The target was a DUF6457 domain-containing protein from Micromonosporaceae.

Its sequence was: MTTTLDDWTTAVCAELGLDAAQVPVPALLDLTRSVAHQVLRPGAPIAAYLLGIAVGRGAEPAEAANRLRDLVANWPVQLGSEGPGDTRA

The starting antibody Fv, with heavy (HC) and light (LC) chains each numbered sequentially, was: VH: EVQLVQSGAEVKKPGSSVKVSCKASGGTLSSSYISWVRQAPGQGLEWMGGIIPLIDDANYAQKFQGRVTITADESTSTAYMELSSLRSEDTAVYYCARLNLKPPAGEFSSWGQGTLVTVSS VL: NFMLTQPHSVSESPGKTVTISCTRSSGSKIDDSLYWYQQRPGSAPTTVIYRGDKRPSGVPDRFSGSIDSSSNSASLTISGLKTEDEADYYCQSLDTSLSEWVFGGGTKLTVL

Structure prediction before any mutation:
């Protein structure tokens, strides 16, 4: 049987006492994809976690996500990316 | 309906510490941000810090960094604020407030009754 | 941190409408992380507006909030003013660069 993203998200929300219906999955995937391509791949999960912290501390979700999108869009283009094991997509 | 019940008034000497509790009644602290706010006599409201109990993530106003510690115990649905190195200007009513993270998100729907802390020699 | 500036006091007659302003200082724009609280003497604050323009359950619809981006300010409007509305009113907003909440200085509303 193939695990779906909805199955995983639902299980995580149940474990943490959160509402799965309120998780903006498409928007999160788009943001983290943008981070992975424009910044670096390990930054994607970190950005998602930090967004969750900001929203949990009371930031408005759409506004916080937009601030991250702007940061990604303005991130300097880097030739040869930093760090060991760097790969170019 | 979640109600926040705070611990009783305290009289403290300068240089000591105080720890105020905030217990959620009729619900839990999951899906909450618990904020701590104080009000000196005749003055306005001042934010001190808060905590996301689910992940044990606390943050503080720069003014109180190093003197305040905010914690939570999910098993007892209780948040705590400890303020150390007390001075006379720390005399205030201390409030906890709950930001409800479930829909409708962002509503500060509950405030505790307040805890008077008096710092005098 | 930015500052939130409120008038020190406002007054108006019963049945009329009053507006209390909350102006955000310096660079970043005011946004929907903005709240209004009512505090009667001797009591804990209560929330009357959250997220710029939304009312908690139990708050009368004569309370309304708005944000004006052009003046970088928010407003609390109370129509059909009642004597029970006499209280201190505070705005609050999040400084997203520091993750710190900031209160306005408060406005004393007198209903005469």
């Amino acid at each position: 049987m193939t695990t779906t993203l909805d199955d995983w998200t639902t299980a995580v929300c149940a474990e943490l006492g959160l509402d799965a219906a309120q998780v903006p999955v498409p928007a999160l995937l788009d943001l983290t994809r943008s981070v992975a391509h424009q910044v670096l791949r390990p930054g994607a999960p970190i950005a998602a976690y930090l967004l969750g912290i900001a929203v949990g501390r009371g930031a408005e979700p759409a506004e916080a996500a937009n601030r991250l999108r702007d940061l990604v869009a303005n991130w300097p283009v880097q030739l040869g990316s930093e760090g060991p094991g760097d790969t170019r997509a | 309906e979640v109600q926040l019940v705070q611990s009783g008034a305290e009289v403290k000497k300068p240089g000591s510490s105080v720890k105020v509790s905030c217990k959620a009644s009729g619900g839990t602290l999951s899906s909450s941000y618990i904020s701590w706010v104080r009000q000196a006599p005749g003055q306005g409201l001042e934010w001190m810090g808060g905590i996301i109990p689910l992940i044990d993530d606390a943050n503080y106003a720069q003014k109180f960094q190093g003197r305040v510690t905010i914690t939570a115990d999910e098993s007892t649905s209780t948040a705590y604020m400890e303020l150390s190195s007390l001075r006379s200007e720390d005399t205030a009513v201390y409030y906890c407030a709950r930001l409800n993270l479930k829909p409708p998100a962002g509503e500060f729907s509950s405030w505790g009754q307040g805890t008077l802390v008096t710092v005098s020699s | 941190n930015f500052m939130l500036t409120q008038p020190h006091s406002v007054s108006e007659s019963p049945g009329k409408t009053v507006t209390i302003s909350c102006t955000r200082s310096s660079g970043s724009k005011i946004d929907d992380s903005l709240y209004w609280y009512q505090q009667r003497p001797g009591s804990a604050p209560t929330t009357v507006i959250y997220r710029g323009d939304k009312r908690p359950s139990g708050v009368p619809d004569r309370f309304s909030g708005s944000i004006d981006s052009s003046s970088n300010s928010a407003s609390l409007t109370i129509s059909g003013l009642k004597t029970e509305d006499e209280a201190d009113y505070y705005c609050q907003s999040l400084d997203t660069s520091l993750s710190e909440w900031v209160f306005g200085g408060g406005t004393k509303l007198t209903v005469l």

All structures and changes in binding described here came from computation, not from experiment.

The first variant carried LC S33F, at a CDR-L1 serine that hydrogen-bonded to the backbone of target Glu60. The result was a predicted loss of binding, and the variant could not be placed reliably on the target. Phenylalanine has no hydroxyl to make that bond, and its ring may have been too large for a site so near the target backbone.

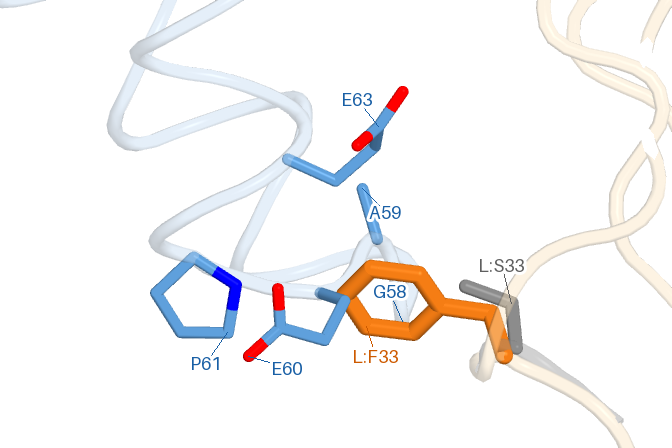
LC S33F is shown near target Gly58, Ala59 and Glu60, with the old side chain in gray, the new one in orange and target residues in blue. Here and below, any dashes link polar atoms that lie close in one sampled model; the text follows the consensus of the predictions, so the two can differ.

In CDR-H2, HC N59E replaced an asparagine that rested against target Arg57. A loss was predicted relative to the starting design, with no dependable model of the complex. Although glutamate can pair with arginine, HC Asp57 already formed a salt bridge there, and a second carboxylate nearby may have been unfavorable.

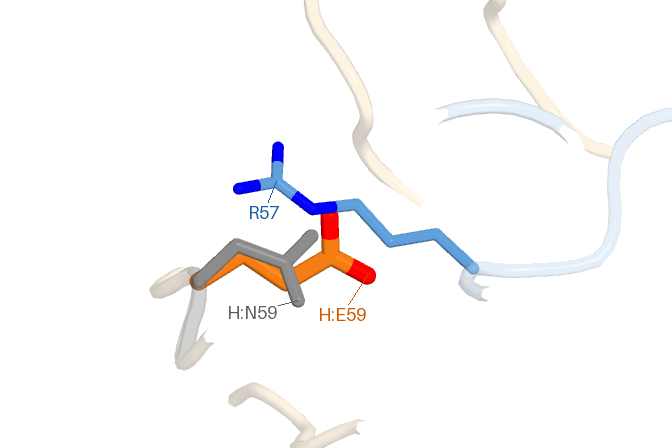
HC N59E is shown beside target Arg57.

HC I52G removed a CDR-H2 side chain that lay against target Gly56 and Arg57. This gave a predicted loss and left the binding geometry uncertain. Glycine probably gave up nonpolar contact with the end of the target helix, and it may also have loosened the antibody loop.

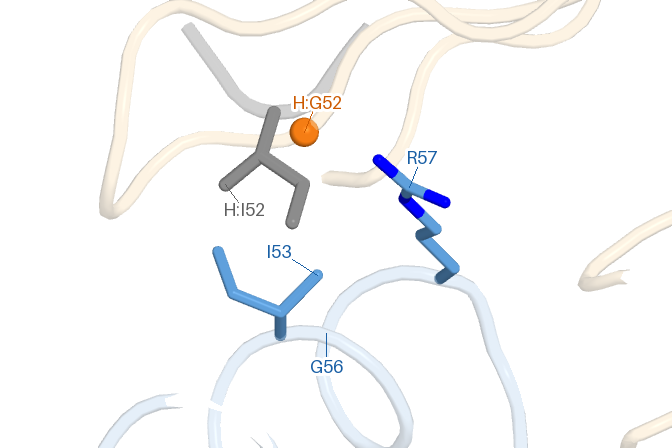
HC I52G is drawn with target Ile53, Gly56 and Arg57.

The substitution LC L94F altered a CDR-L3 leucine in contact with target Ala59. It produced a predicted gain, and the variant became the parent sequence for subsequent work. The phenylalanine spanned target Arg57, Gly58 and Ala59, suggesting that a broad, flat ring suited this turn, where small residues leave the backbone accessible. Elsewhere, LC Ser33 added a hydrogen bond to the backbone of target Gly58, while LC Asp31 met target Glu60 and LC Asp32 came near the same negative charge. LC Thr96 lost a hydrogen bond to target Arg67.

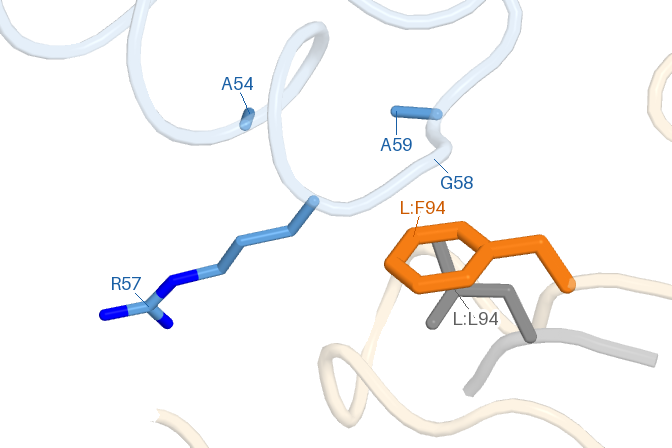
LC L94F is shown with target Ala54, Arg57, Gly58 and Ala59.

HC D57I and LC T96S were introduced together. HC Asp57 formed the salt bridge with target Arg57, and LC Thr96 lay against target Ala59 and Arg67. The pair caused a large predicted loss, and no trustworthy bound structure emerged. Removal of the charge pair was a plausible cause, although its effect could not be separated from that of losing the threonine methyl group.

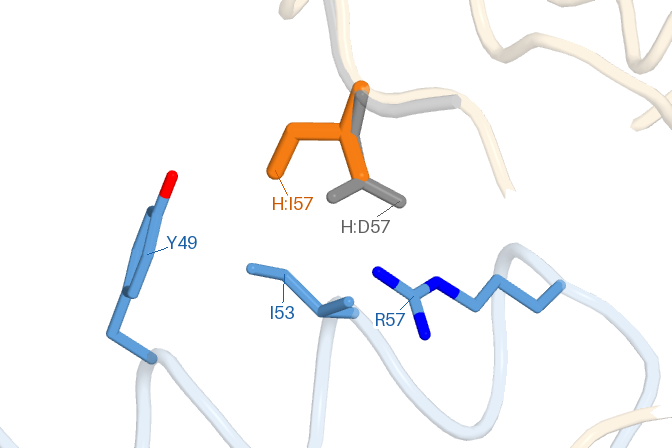
HC D57I is drawn with target Tyr49, Ile53 and Arg57.

The next variant combined HC S30T in CDR-H1 with LC S99V in CDR-L3. HC Ser30 only grazed target Leu16 and Gly17, and LC Ser99 had similarly slight contact with target Arg57. The predicted loss was large, and the orientation of the antibody was unresolved. Such marginal contacts did not explain the result. Both new side chains branch at the beta carbon and might have strained their loops, but neither was tested alone.

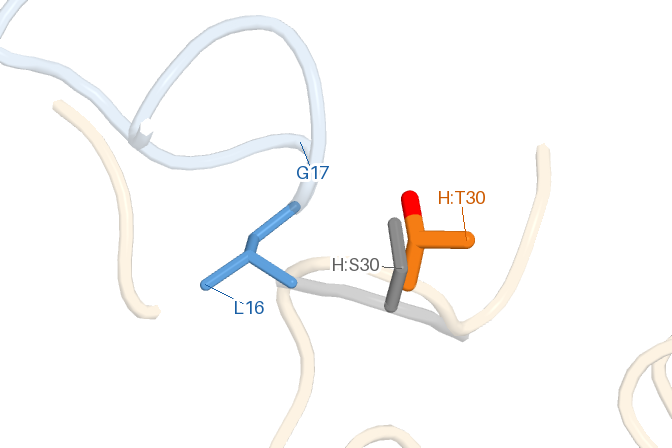
HC S30T appears beside target Leu16 and Gly17.

HC D57E lengthened the acidic partner of target Arg57, while LC F94Y, in the same variant, added a hydroxyl to the ring covering target Arg57 to Ala59. Together they led to a large predicted loss, without a reliable structure to interpret. The longer acid may have misaligned the salt bridge, or the hydroxyl may have lacked room or a polar partner. Chemically conservative changes can still be disruptive at closely fitted sites.

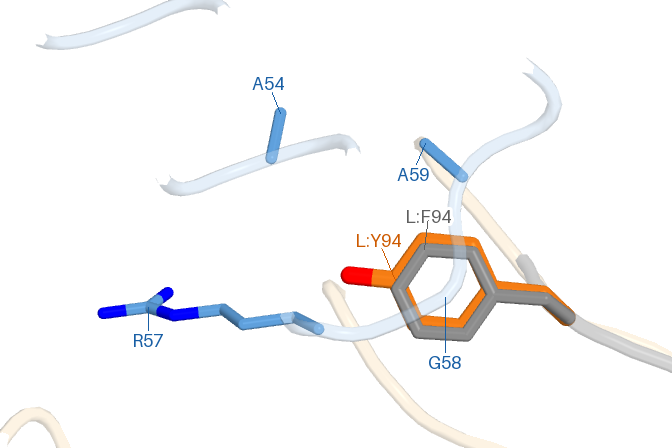
LC F94Y is shown with target Ala54, Arg57, Gly58 and Ala59.

HC L54K exchanged a CDR-H2 leucine that nestled against target Leu16 and Leu18. A large predicted loss followed, and the contacts of the lysine could not be assigned with confidence. The likely difficulty was the placement of a charged group against two nonpolar side chains, which could not compensate it for lost hydration.

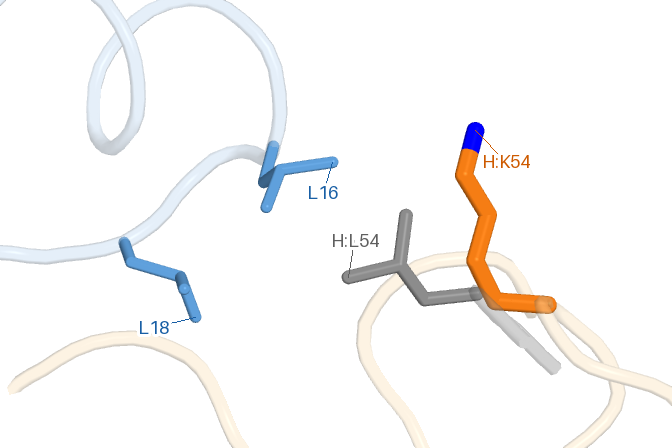
HC L54K is drawn beside target Leu16 and Leu18.

In CDR-L1, LC D32R reversed the charge of an aspartate lying close to target Glu60. A gain was predicted, and the substitution joined LC L94F in the parent sequence. The arginine only brushed target Glu60, so relief of repulsion was a likelier explanation than a new salt bridge. HC Pro103 also came into contact with target Gln22, whereas hydrogen bonds were lost from LC Ser33 to the backbone of target Glu60 and from LC Ser97 to target Arg67.

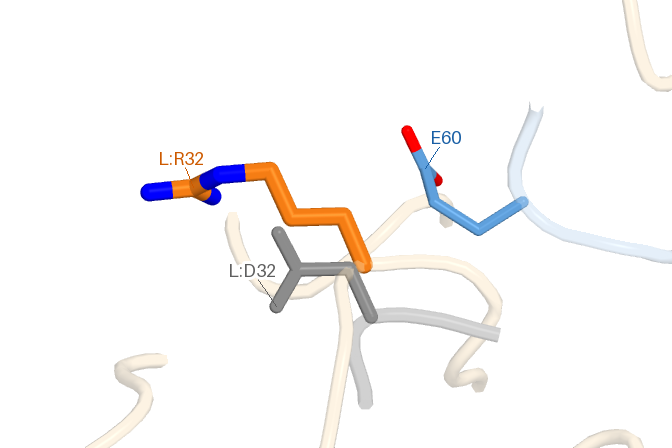
LC D32R is shown next to target Glu60.

LC F94T put a small polar residue in place of the ring lying across target Arg57, Gly58 and Ala59. The variant showed a large predicted loss. Threonine still touched target Gly58 and Ala59 and hydrogen-bonded to the Gly58 backbone, but it did not reach Arg57, and LC Trp101 lost its packing against target Gly58. The added hydrogen bond apparently could not make up for the reduced coverage.

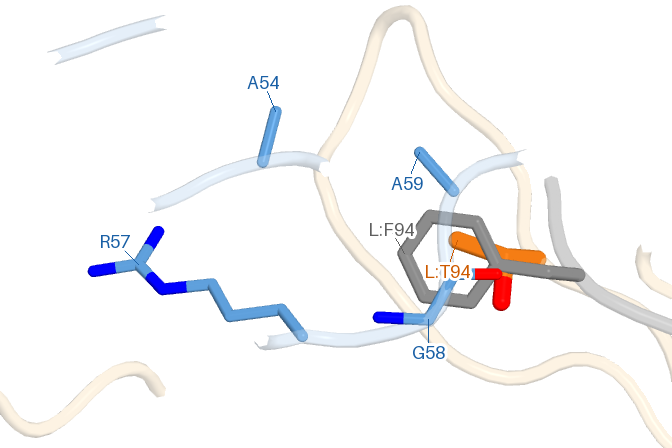
LC F94T is drawn with target Ala54, Arg57, Gly58 and Ala59.

At the same position, LC F94G removed the side chain covering target Arg57 to Ala59 altogether. Here too the predicted loss was large, and no bound arrangement was well supported. Taken with the leucine and threonine variants, this suggested that the site depended on a large hydrophobic surface.

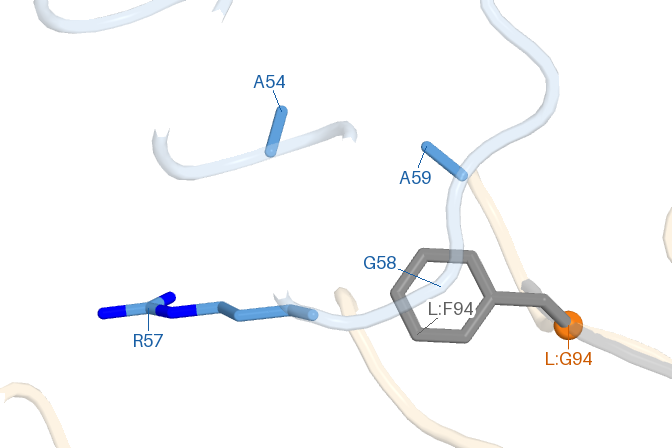
LC F94G appears with target Ala54, Arg57, Gly58 and Ala59.

HC S30R introduced a long, basic side chain where serine made only glancing contact with target Leu16 and Gly17. Predicted binding was essentially unchanged, and the parent sequence was kept. The arginine hydrogen-bonded to the backbone of target Glu15, but a bond at the rim probably offered little once competition from water and the ordering of a flexible side chain were paid for.

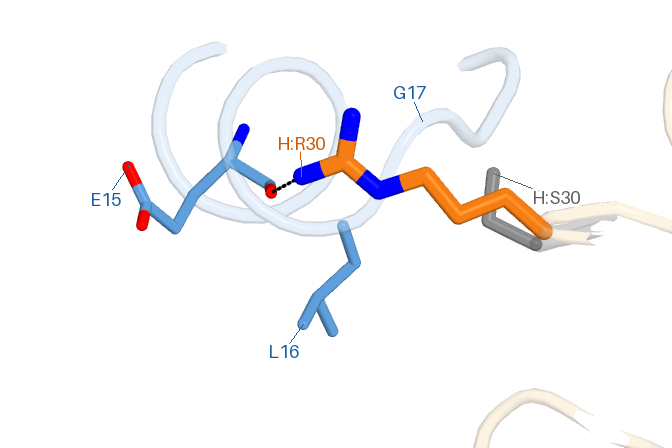
HC S30R is shown with target Glu15, Leu16 and Gly17.

Adjacent CDR-H3 prolines were replaced in the variant carrying HC P103T and HC P104G. HC Pro103 leaned on target Gln22, whereas HC Pro104 had no persistent target contact. The outcome was a predicted gain, and both substitutions entered the parent sequence. The threonine kept the contact with target Gln22, and the glycine lightly touched target Val55. Neighboring HC Lys102 now packed against target Leu18 and formed a backbone-to-backbone hydrogen bond with target Asp19, while HC Ser31 bonded to the backbone of target Leu16. Releasing the proline constraints may have let the loop settle against the target, although the share of each substitution was unknown.

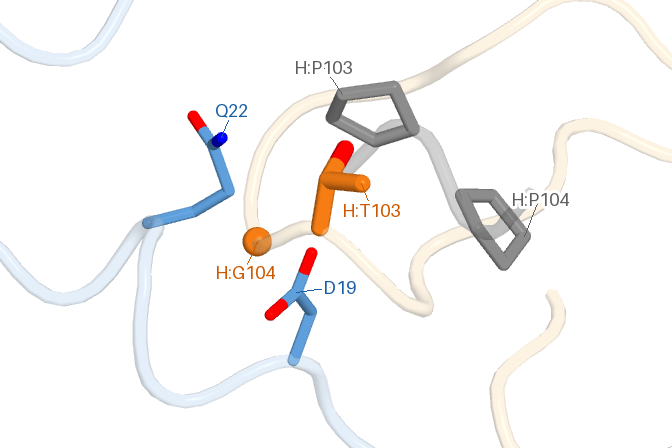
HC P103T and HC P104G are drawn with target Asp19 and Gln22.

HC Y33E changed a CDR-H1 tyrosine that lay against target Arg57. It incurred a large predicted loss, and the complex could not be modelled with confidence. An aromatic ring can support both the aliphatic stem and the flat guanidinium group of arginine, and a complementary charge was apparently no replacement for such packing.

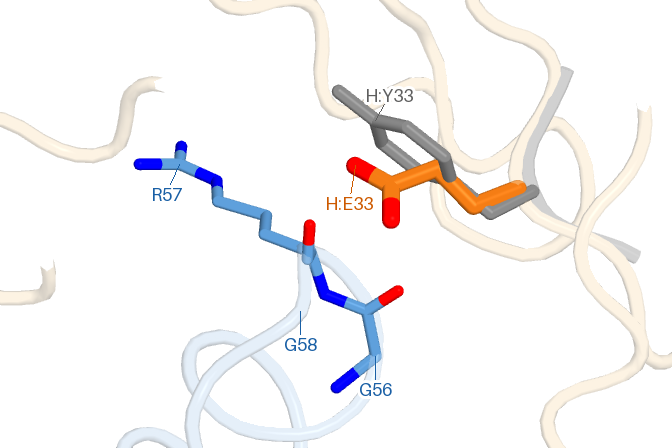
HC Y33E is shown beside target Gly56, Arg57 and Gly58.

LC T96Y enlarged the CDR-L3 residue that contacted target Ala59 and Arg67. Relative to the parent sequence, a loss was predicted. The tyrosine kept both contacts and also reached target Glu63, but LC Ser33 no longer packed against target Glu60. Accommodating the ring may have shifted the neighboring CDR-L1 enough to outweigh the added contact.

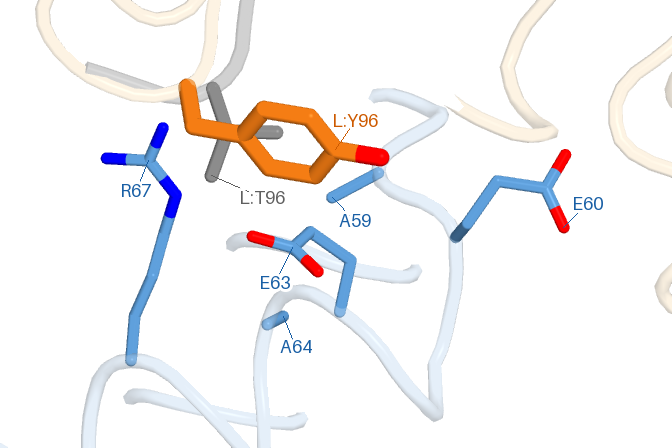
LC T96Y is drawn with target Ala59, Glu60, Glu63 and Arg67.

With HC D57P, the aspartate paired with target Arg57 was replaced on its own. This brought a large predicted loss. The salt bridge gave way to a hydrogen bond between the proline backbone and target Arg57. All the variants at this position were consistent with a need for a precisely placed carboxylate, although the earlier ones carried second substitutions and proline could also have distorted CDR-H2.

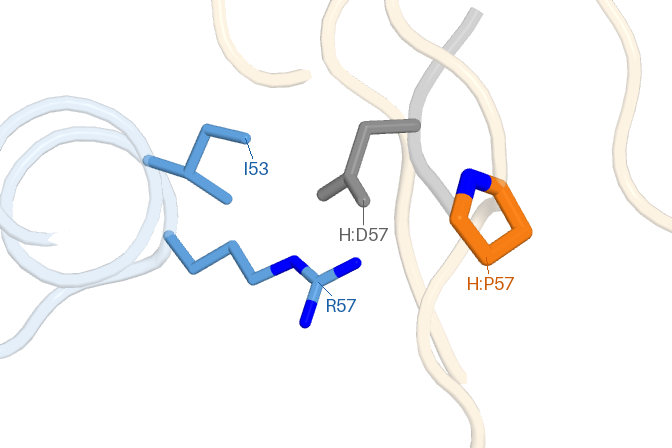
HC D57P appears with target Ile53 and Arg57.

HC L101N substituted a polar amide for the CDR-H3 leucine resting on target Gly56. The variant registered a predicted loss. The asparagine left target Gly56 and only skimmed target Gln22. HC Lys102 lost its contacts with target Leu18 and Asp19, HC Ser31 lost its bond to target Leu16, and LC Asp31 approached the like charge of target Glu63. The leucine therefore seemed to anchor the loop as well as supplying a contact of its own.

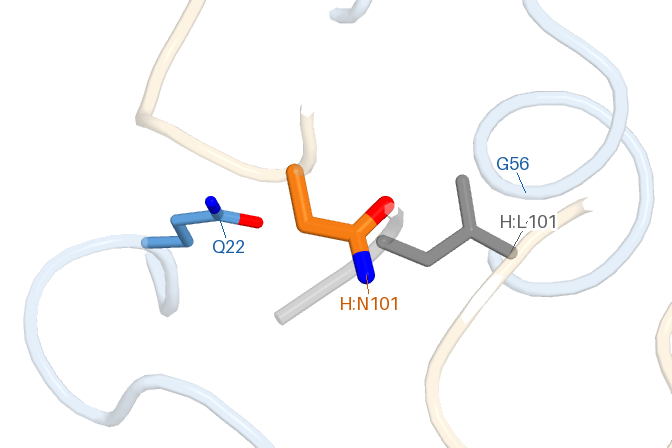
HC L101N is shown with target Gln22 and Gly56.

The best design overall carried LC L94F, LC D32R, HC P103T and HC P104G. It showed a large predicted gain over the starting design, with an interface modelled at moderate confidence.

Its sequence was: VH: EVQLVQSGAEVKKPGSSVKVSCKASGGTLSSSYISWVRQAPGQGLEWMGGIIPLIDDANYAQKFQGRVTITADESTSTAYMELSSLRSEDTAVYYCARLNLKTGAGEFSSWGQGTLVTVSS VL: NFMLTQPHSVSESPGKTVTISCTRSSGSKIDRSLYWYQQRPGSAPTTVIYRGDKRPSGVPDRFSGSIDSSSNSASLTISGLKTEDEADYYCQSFDTSLSEWVFGGGTKLTVL

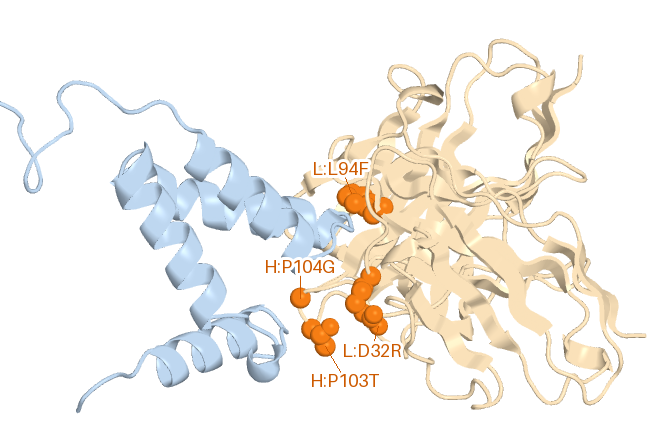
The whole final complex is shown with the target in pale blue, the antibody in pale orange and the side chains that differ from the start as orange spheres.

Taken together, the predictions favored a binder that closely enclosed target Arg57 and the turn following it. That arginine was best served by an aspartate at HC 57, an aromatic ring at HC 33 and a neutral asparagine at HC 59, with LC Ser99 adding a hydrogen bond in the final model. Phenylalanine was the preferred residue at LC 94 for covering target Arg57 to Ala59, while LC Trp101 and the small LC Ser33 bonded to the backbone of this stretch. Near target Glu60, which paired with LC Arg51 in the final model, arginine was favored over aspartate at LC 32.

The predictions also favored aliphatic side chains at HC 52 and HC 101 against target Gly56, and leucine over lysine at HC 54, although its contacts with the target leucines were not evident in the final model. Threonine and glycine together at HC 103 and HC 104 were preferred to the prolines, probably because CDR-H3 could then reach target Leu18 and Asp19. The changes to avoid, on this computed evidence, were further acids around target Arg57, bulky rings at LC 33 or LC 96, and smaller or more polar residues at the hydrophobic contacts, even where they offered a new hydrogen bond.